User: The target is an Rrf2 family transcriptional regulator from Bacillota.

Target sequence: MRFSTRATYGLRLCFLIAIAPDKVSLQTLSKQTGHSEKYLEQLIGMLRRGGIVTSKRGAGGGYSLSRPASEITLRDMLVALEDNIDITDCASGSCSDNYCPNKKIFSYLHREIDKLLTSFTLEDMVNEYKCY

Starting antibody Fv, numbered sequentially along each chain: VH: DVQLQESGPSLVKPSQTLSLTCSVTGDSITGRDWSWIRKFPGNRLEYMGYVWGNGNTYYNPSLKSRISITRDTSKNQYYLDLNSVTTEDTATYYCANLGSGYWGQGTLVTVSA VL: DIVLTQSPATLSVTPGNSVSLSCRASQSVELRLHWYQQKSHESPRLLIKAAFRRMSGIPSRFSGSGSGTDFTLSINSVETEDFGMYFCQQSYDTPYTFGGGTKLEIK

Modelled complex:
């Protein structure tokens, strides 16, 4: 199983916004990540629609978390950044066939993955960074 | 390694303000939620509130009119002020980041005339 | 406020035996239930985060299970260093709340 580069870069963006002492500008994030402001604006747009970050215009503006990092789960961030986090259509209950012999196994897998993704927070990422 | 240490008075008179400082070493206080918790005689724990982000706060409604939590990122400290204390505020006060499990050693504050 | 009810209040056990401590929430807290140990004259120590995630440095004899309203902390083969108080805490809704505790003591 592999997350997209969009998800990977978006998670790092959440981390950088979380550890900033105040609101952080798009220009600062571009310097920190090496990504274009245009690309970062696309990622931030996804994160804003997902309720992860907020923005303020003008002088003293920038991006900040919409709620405490301890309340933002890995699942919340991935749902905002990925089109679909289900492992199969059958796992989500969107099975198109009349018969799906793997439905029980994939439903179990989906629930366990969801449980795991919900158990980690953005604050966990902040804490784990300092262990290096 | 992150370490927390509470400091402040051990004895406060009724109606006064209880003021405590939490000094954090080993990391910046940015990016985490910084909490105050107290333990009453009889082992009951009460979550008092926290500061997060760029100074955002949450206070337990039971304390909302009396509590203030602030921080100073340049000193890497955050603070508790509890106004109009009574003998019922006698407790051991802890500063903590609950998410990481880092707690201070705790400080007993007695409210007595 | 979400009430966390811990049972039993006191649990006496001979070292080497296994125990289970219960925490029941007045409403679902999903997985946002955490377990702490506090020994005499020490600060609380986080054992289990998010119902099942054992913290780094916590012995494998500690495990957590449950979700929603019913949670269990299990200690397999209790050691003498495990005696003390155990608290559950929820971070699902504010105000965050703690259980009343379970005292684990030598039989």
């Amino acid at each position: 199983m592999r997350f997209s580069t969009r998800a990977t870069y978006g998670l790092r963006l959440c981390f950088l916004i979380a550890i900033a002492p105040d609101k952080v500008s798009l220009q600062t994030l571009s310097k920190q990540t090496g990504h274009s402001e245009k690309y970062l604006e696309q990622l931030i747009g996804m994160l804003r629609r997902g309720g992860i970050v907020t923005s303020k215009r003008g002088a003293g503006g920038g991006y900040s978390l919409s709620r405490p990092a301890s309340e933002i789960t890995l699942r919340d961030m991935l749902v905002a950044l990925e089109d679909n986090i289900d492992i199969t259509d059958c796992a989500s209950g969107s099975c198109s066939d009349n018969y799906c012999p793997n439905k029980k196994i994939f439903s179990y897998l989906h629930r366990e993955i969801d449980k795991l993704l919900t158990s980690f927070t953005l604050e966990d990422m902040v804490n784990e960074y300092k262990c290096y | 390694d992150v370490q927390l240490q509470e400091s402040g008075p051990s004895l406060v008179k009724p109606s006064q303000t209880l003021s405590l400082t939490c000094s954090v070493t080993g990391d910046s206080i940015t990016g985490r939620d910084w909490s105050w918790i107290r333990k009453f005689p009889g082992n009951r724990l009460e979550y008092m509130g926290y500061v997060w982000g760029n100074g955002n706060t949450y206070y337990n409604p039971s304390l909302k009119s009396r509590i203030s939590i602030t921080r100073d990122t340049s000193k890497n400290q955050y603070y508790l002020d509890l106004n109009s204390v009574t003998t019922e505020d006698t407790a051991t006060y802890y500063c903590a980041n609950l998410g990481s499990g880092y707690w201070g050693q705790g400080t007993l504050v007695t409210v007595s005339a | 406020d979400i009430v966390l009810t811990q049972s039993p209040a006191t649990l006496s056990v001979t070292p080497g035996n296994s125990v289970s401590l219960s925490c029941r929430a007045s409403q679902s807290v999903e997985l946002r239930l955490h377990w702490y140990q506090q020994k005499s004259h020490e600060s609380p120590r986080l054992l289990i985060k998010a119902a099942f995630r054992r913290m780094s440095g916590i012995p494998s004899r500690f495990s957590g299970s449950g979700s929603g309203t019913d949670f269990t902390l299990s200690i397999n083969s209790v050691e003498t260093e495990d005696f003390g108080m155990y608290f559950c805490q929820q971070s699902y809704d504010t105000p965050y709340t703690f259980g009343g505790g379970t005292k684990l003591e030598i039989k």

All structures and changes in binding here are computed predictions, not measurements.

What do heavy-chain D33R and W52F do in the first round?

Expert: D33 hydrogen-bonds to target S70 and, through its backbone, to E123, while W52 rests against target R67 and P68. The pair is predicted to be very harmful. The model cannot place the variant reliably, so crowding by arginine or a smaller aromatic surface are only guesses.

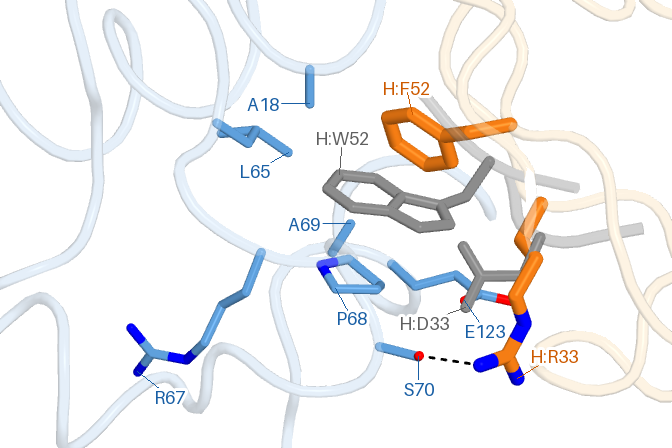
Heavy-chain D33R and W52F near target R67, P68, S70 and E123, with old side chains gray, new ones orange and target residues blue. In every panel, a dashed line is a polar contact in that particular model; a bond that most other predictions lack is treated as absent in the text.

User: What about heavy-chain G99S with light-chain R32W?

Expert: G99 grazes target E123, D124 and N127, and R32 grazes target S70, E71 and T73. This variant scores far below the starting design. No dependable pose emerges; perhaps one site lacks room for added bulk.

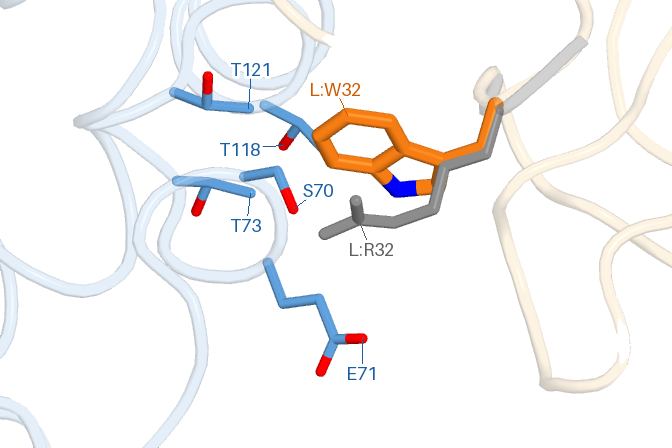
Light-chain R32W, overlaid on the earlier pose, near target S70, E71 and T73.

User: And heavy-chain R32N with light-chain Y96F?

Expert: R32 lies against target V126 and hydrogen-bonds to N127, while Y96 hydrogen-bonds to target E71. The changes are predicted to destabilize the complex greatly. Its arrangement becomes uncertain, possibly because asparagine lacks arginine's reach or phenylalanine lacks the hydroxyl.

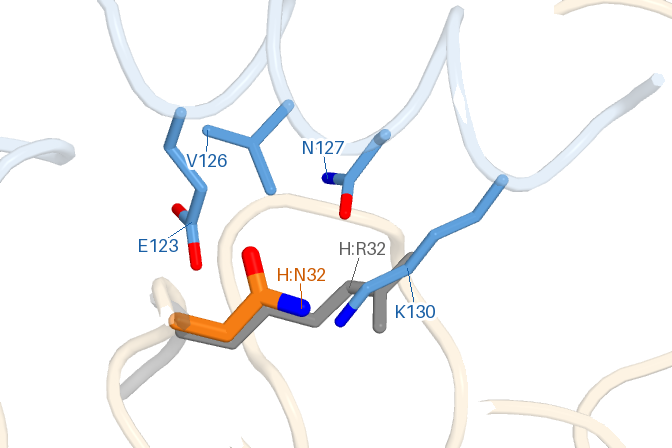
Heavy-chain R32N near target E123, V126 and N127.

User: How do heavy-chain G31N and N54D fare?

Expert: G31 only brushes the target, around A18, I19 and V126, and N54 hydrogen-bonds to target D22. By the model, the variant is much less likely to bind. There is no trustworthy pose to inspect, though an aspartate facing D22 could be repelled.

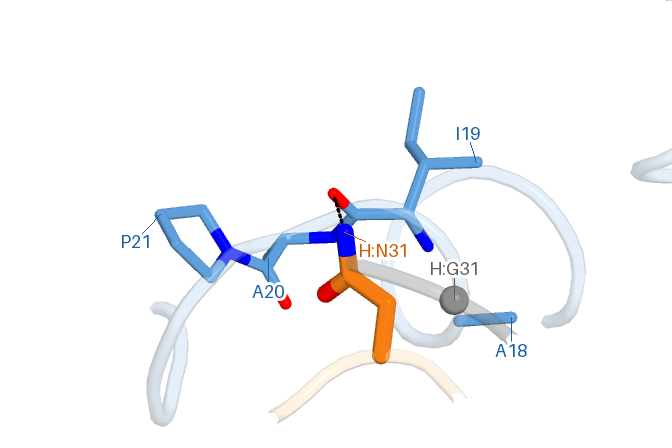
Heavy-chain G31N near target A18, I19 and P21.

User: What happens with heavy-chain G31I and light-chain L31W?

Expert: G31 again offers only glancing contact, and L31 leans on target K115. Together the changes are predicted to be helpful, and both carry forward. Isoleucine meets target I19, and tryptophan covers target K115 and T118. Heavy-chain R32 gains a salt bridge to target E123, although heavy-chain T30 and D33 lose hydrogen bonds involving backbone. Extra nonpolar contact probably outweighs those losses, but neither change is isolated.

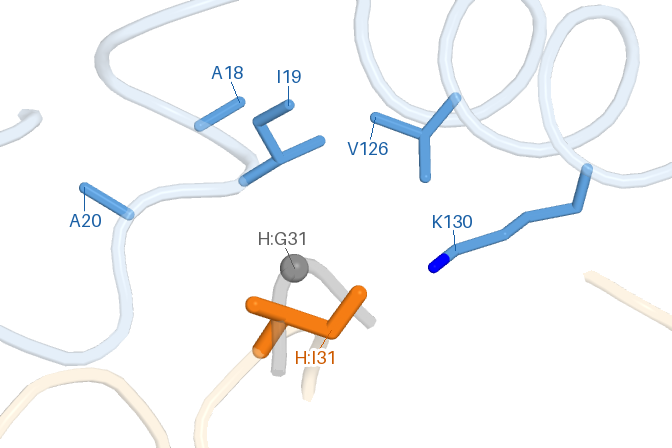
Heavy-chain G31I near target A18, I19 and V126.

User: What of heavy-chain D27M with Y50I?

Expert: D27 now forms a salt bridge with target K130, while Y50 sits on target P68 and hydrogen-bonds to E71. The result scores below the best design so far. Methionine merely skims target Y132, and isoleucine keeps only P68. Either lost polar link could be responsible.

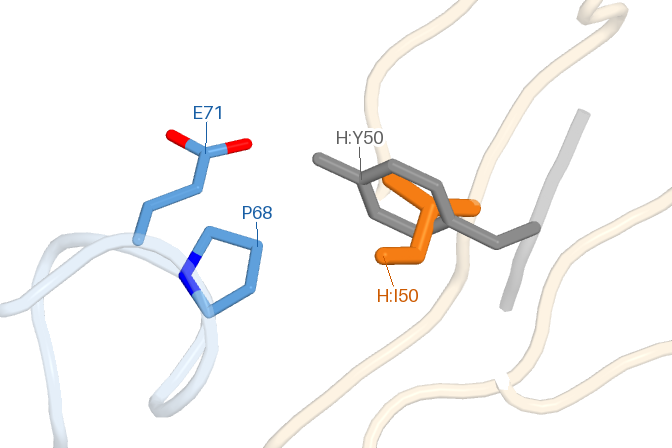
Heavy-chain Y50I near target P68 and E71.

User: And heavy-chain D33S with light-chain Y96V?

Expert: D33 touches target P68 and hydrogen-bonds to S70, close to the like-charged E123, and Y96 bonds to target E71. This pair is predicted to be harmful. Serine retains only P68, and valine makes no lasting contact. Losing the hydrogen bonds seems to cost more than relieving the repulsion returns.

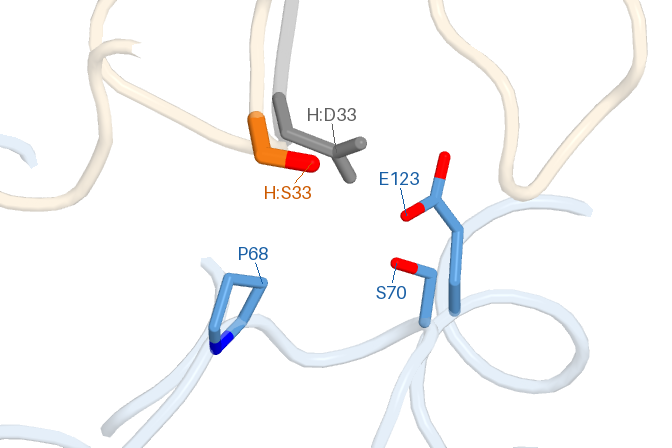
Heavy-chain D33S near target P68, S70 and E123.

User: What do light-chain T94K and Y96H do?

Expert: T94 has no regular contact with the target, while Y96 hydrogen-bonds to target E71. The changes are predicted to stabilize the complex, and both are kept. Lysine forms a salt bridge with E71, which histidine hardly reaches. The charge pair plausibly replaces tyrosine's bond, a compensation missing from the Y96F and Y96V variants, though neither change is tested alone.

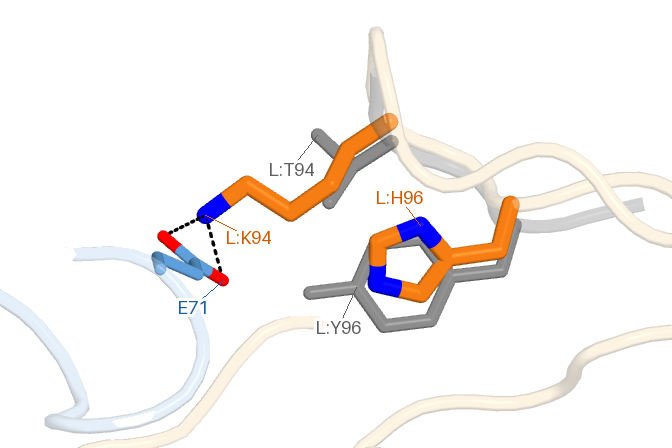
Light-chain T94K and Y96H beside target E71.

User: How about heavy-chain Y50N and W52V?

Expert: Y50 contacts target P68 and E71, and W52 now spans target L65 through P68. The variant scores far below the best design so far. Its placement is unreliable, but removing both rings probably strips away the surface that cradles this stretch.

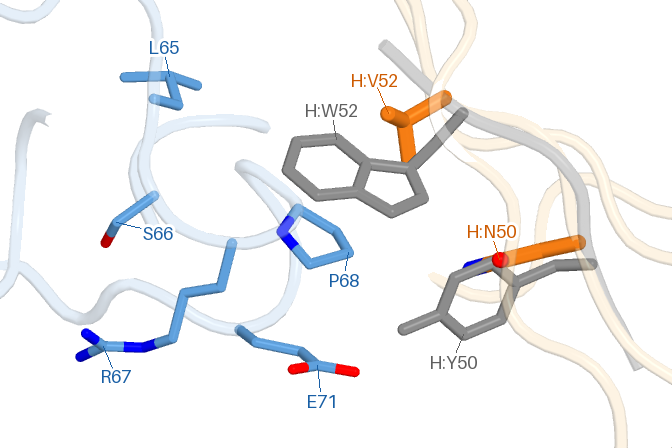
Heavy-chain Y50N and W52V near target L65 through P68 and E71.

User: What does heavy-chain D27K do alone?

Expert: D27 holds the salt bridge with target K130. Reversing its charge makes the antibody more likely to bind, by the model, and the change stays. Lysine hydrogen-bonds to the backbone of K130 and lies along target Y132, while heavy-chain R32 gains a bond to the Y132 backbone. A long side chain with a hydrogen-bond donor apparently suits the target's tail better than the charge pair does.

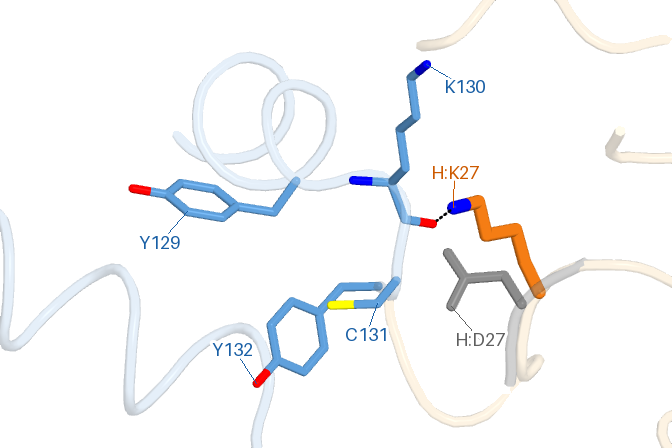
Heavy-chain D27K near target K130, C131 and Y132.

User: And light-chain W31D alone?

Expert: W31 now lies against target R111 and K115. The change is predicted to be strongly harmful. No convincing pose remains. Although both partners are positive, their long stems probably favor a broad nonpolar surface over a short acid, which nearby target D114 might also repel.

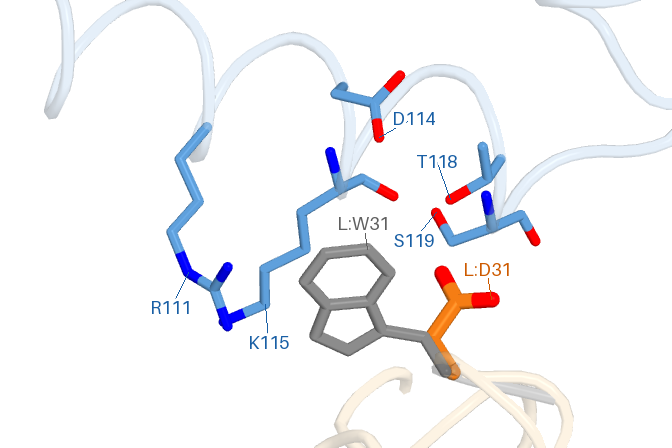
Light-chain W31D, overlaid on the earlier pose, near target R111, D114 and K115.

User: What about heavy-chain K27D with I31G?

Expert: K27 engages target K130 and Y132, and I31 nestles against target I19 and Y132. These reversions score below the best design so far. Aspartate regains its salt bridge, but glycine holds nothing steadily, and heavy-chain R32 loses its bond to Y132. A looser grip on the tail is the likely cause, with glycine's share unclear.

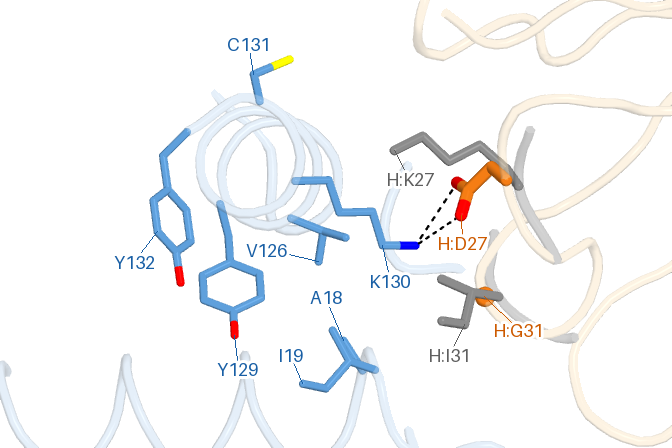
Heavy-chain K27D and I31G near target I19, K130 and Y132.

User: How does heavy-chain I31G fare with light-chain W31Q?

Expert: I31 contacts target I19 and Y132, and W31 covers target R111 and K115. The combination is predicted to destabilize the complex severely. Glutamine touches target K115 and T118 and bonds to the K115 backbone, but glycine only grazes target A18, and heavy-chain K27 lets go of the tail. The added hydrogen bond seems a poor trade for nonpolar packing on both chains.

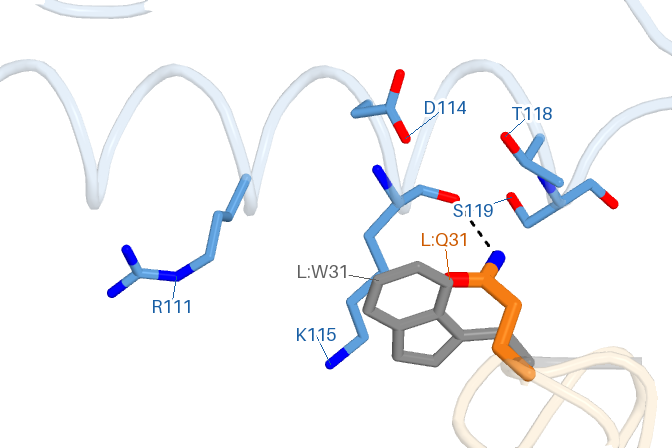
Light-chain W31Q near target R111, K115 and T118.

User: And heavy-chain K27D with light-chain W31L?

Expert: K27 holds target K130 and Y132, while W31 rests on target R111 and K115. By the model, this variant is less likely to bind. Aspartate pairs with K130, leucine touches target K115 and T118 but misses R111, and heavy-chain R32 again loses Y132. Undoing D27K could explain the drop by itself, so leucine's cost is uncertain.

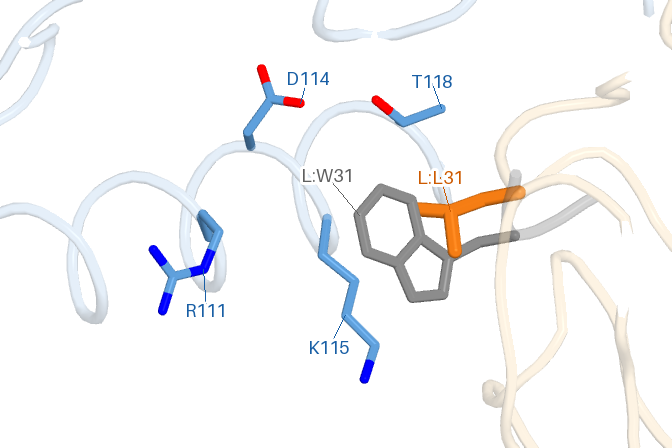
Light-chain W31L near target R111, K115 and T118.

User: What do heavy-chain R32E and D33T do?

Expert: R32 forms a salt bridge with target E123 and hydrogen-bonds to N127 and the Y132 backbone. D33 touches target P68 and bonds to S70. The pair is predicted to be very harmful. Glutamate sits against the like-charged E123, threonine makes only faint contact, and heavy-chain N97 loses its bond to E123. Repulsion and a broken polar network probably both contribute.

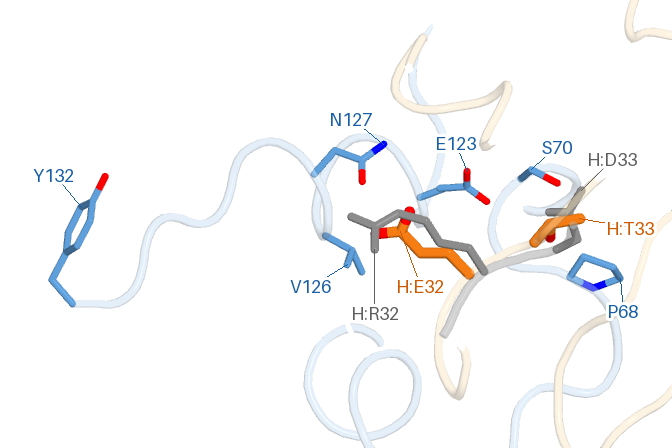
Heavy-chain R32E and D33T near target S70, E123, N127 and Y132.

User: Which design is best overall, and what does this target want?

Expert: The best carries heavy-chain D27K and G31I with light-chain L31W, T94K and Y96H. It scores far above the start, and its predicted interface is confident.

Final sequence: VH: DVQLQESGPSLVKPSQTLSLTCSVTGKSITIRDWSWIRKFPGNRLEYMGYVWGNGNTYYNPSLKSRISITRDTSKNQYYLDLNSVTTEDTATYYCANLGSGYWGQGTLVTVSA VL: DIVLTQSPATLSVTPGNSVSLSCRASQSVEWRLHWYQQKSHESPRLLIKAAFRRMSGIPSRFSGSGSGTDFTLSINSVETEDFGMYFCQQSYDKPHTFGGGTKLEIK

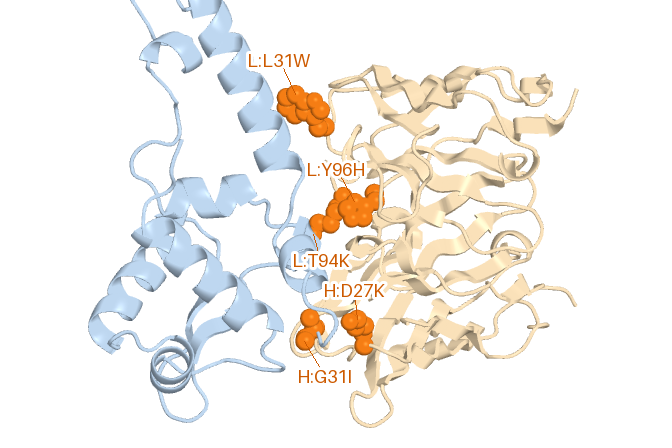
The whole final complex, with the target pale blue, the antibody pale orange and side chains that differ from the start as orange spheres.

On the heavy chain, the predictions favor lysine at 27 for the target's K130 backbone and Y132, and a nonpolar side chain at 31 for target I19. They favor keeping R32 for target E123 and N127, D33 for target S70, the aromatic Y50 and W52 around target P68, and neutral N54 beside target D22.

On the light chain, they favor a large nonpolar side chain at 31 over target R111 and K115, and lysine at 94, tested only with H96, for target E71. Light-chain K49 and R53 pair with target D124, and F52 covers target K115, L116 and S119, but these are never varied.

The predictions argue against shrinking the heavy-chain aromatics, putting an acid at heavy-chain 32 or light-chain 31, and giving up a bond to target E71 without a replacement. Most of this rests on paired changes, so the clearest lessons are the preferences for lysine over aspartate at heavy-chain 27 and tryptophan over aspartate at light-chain 31.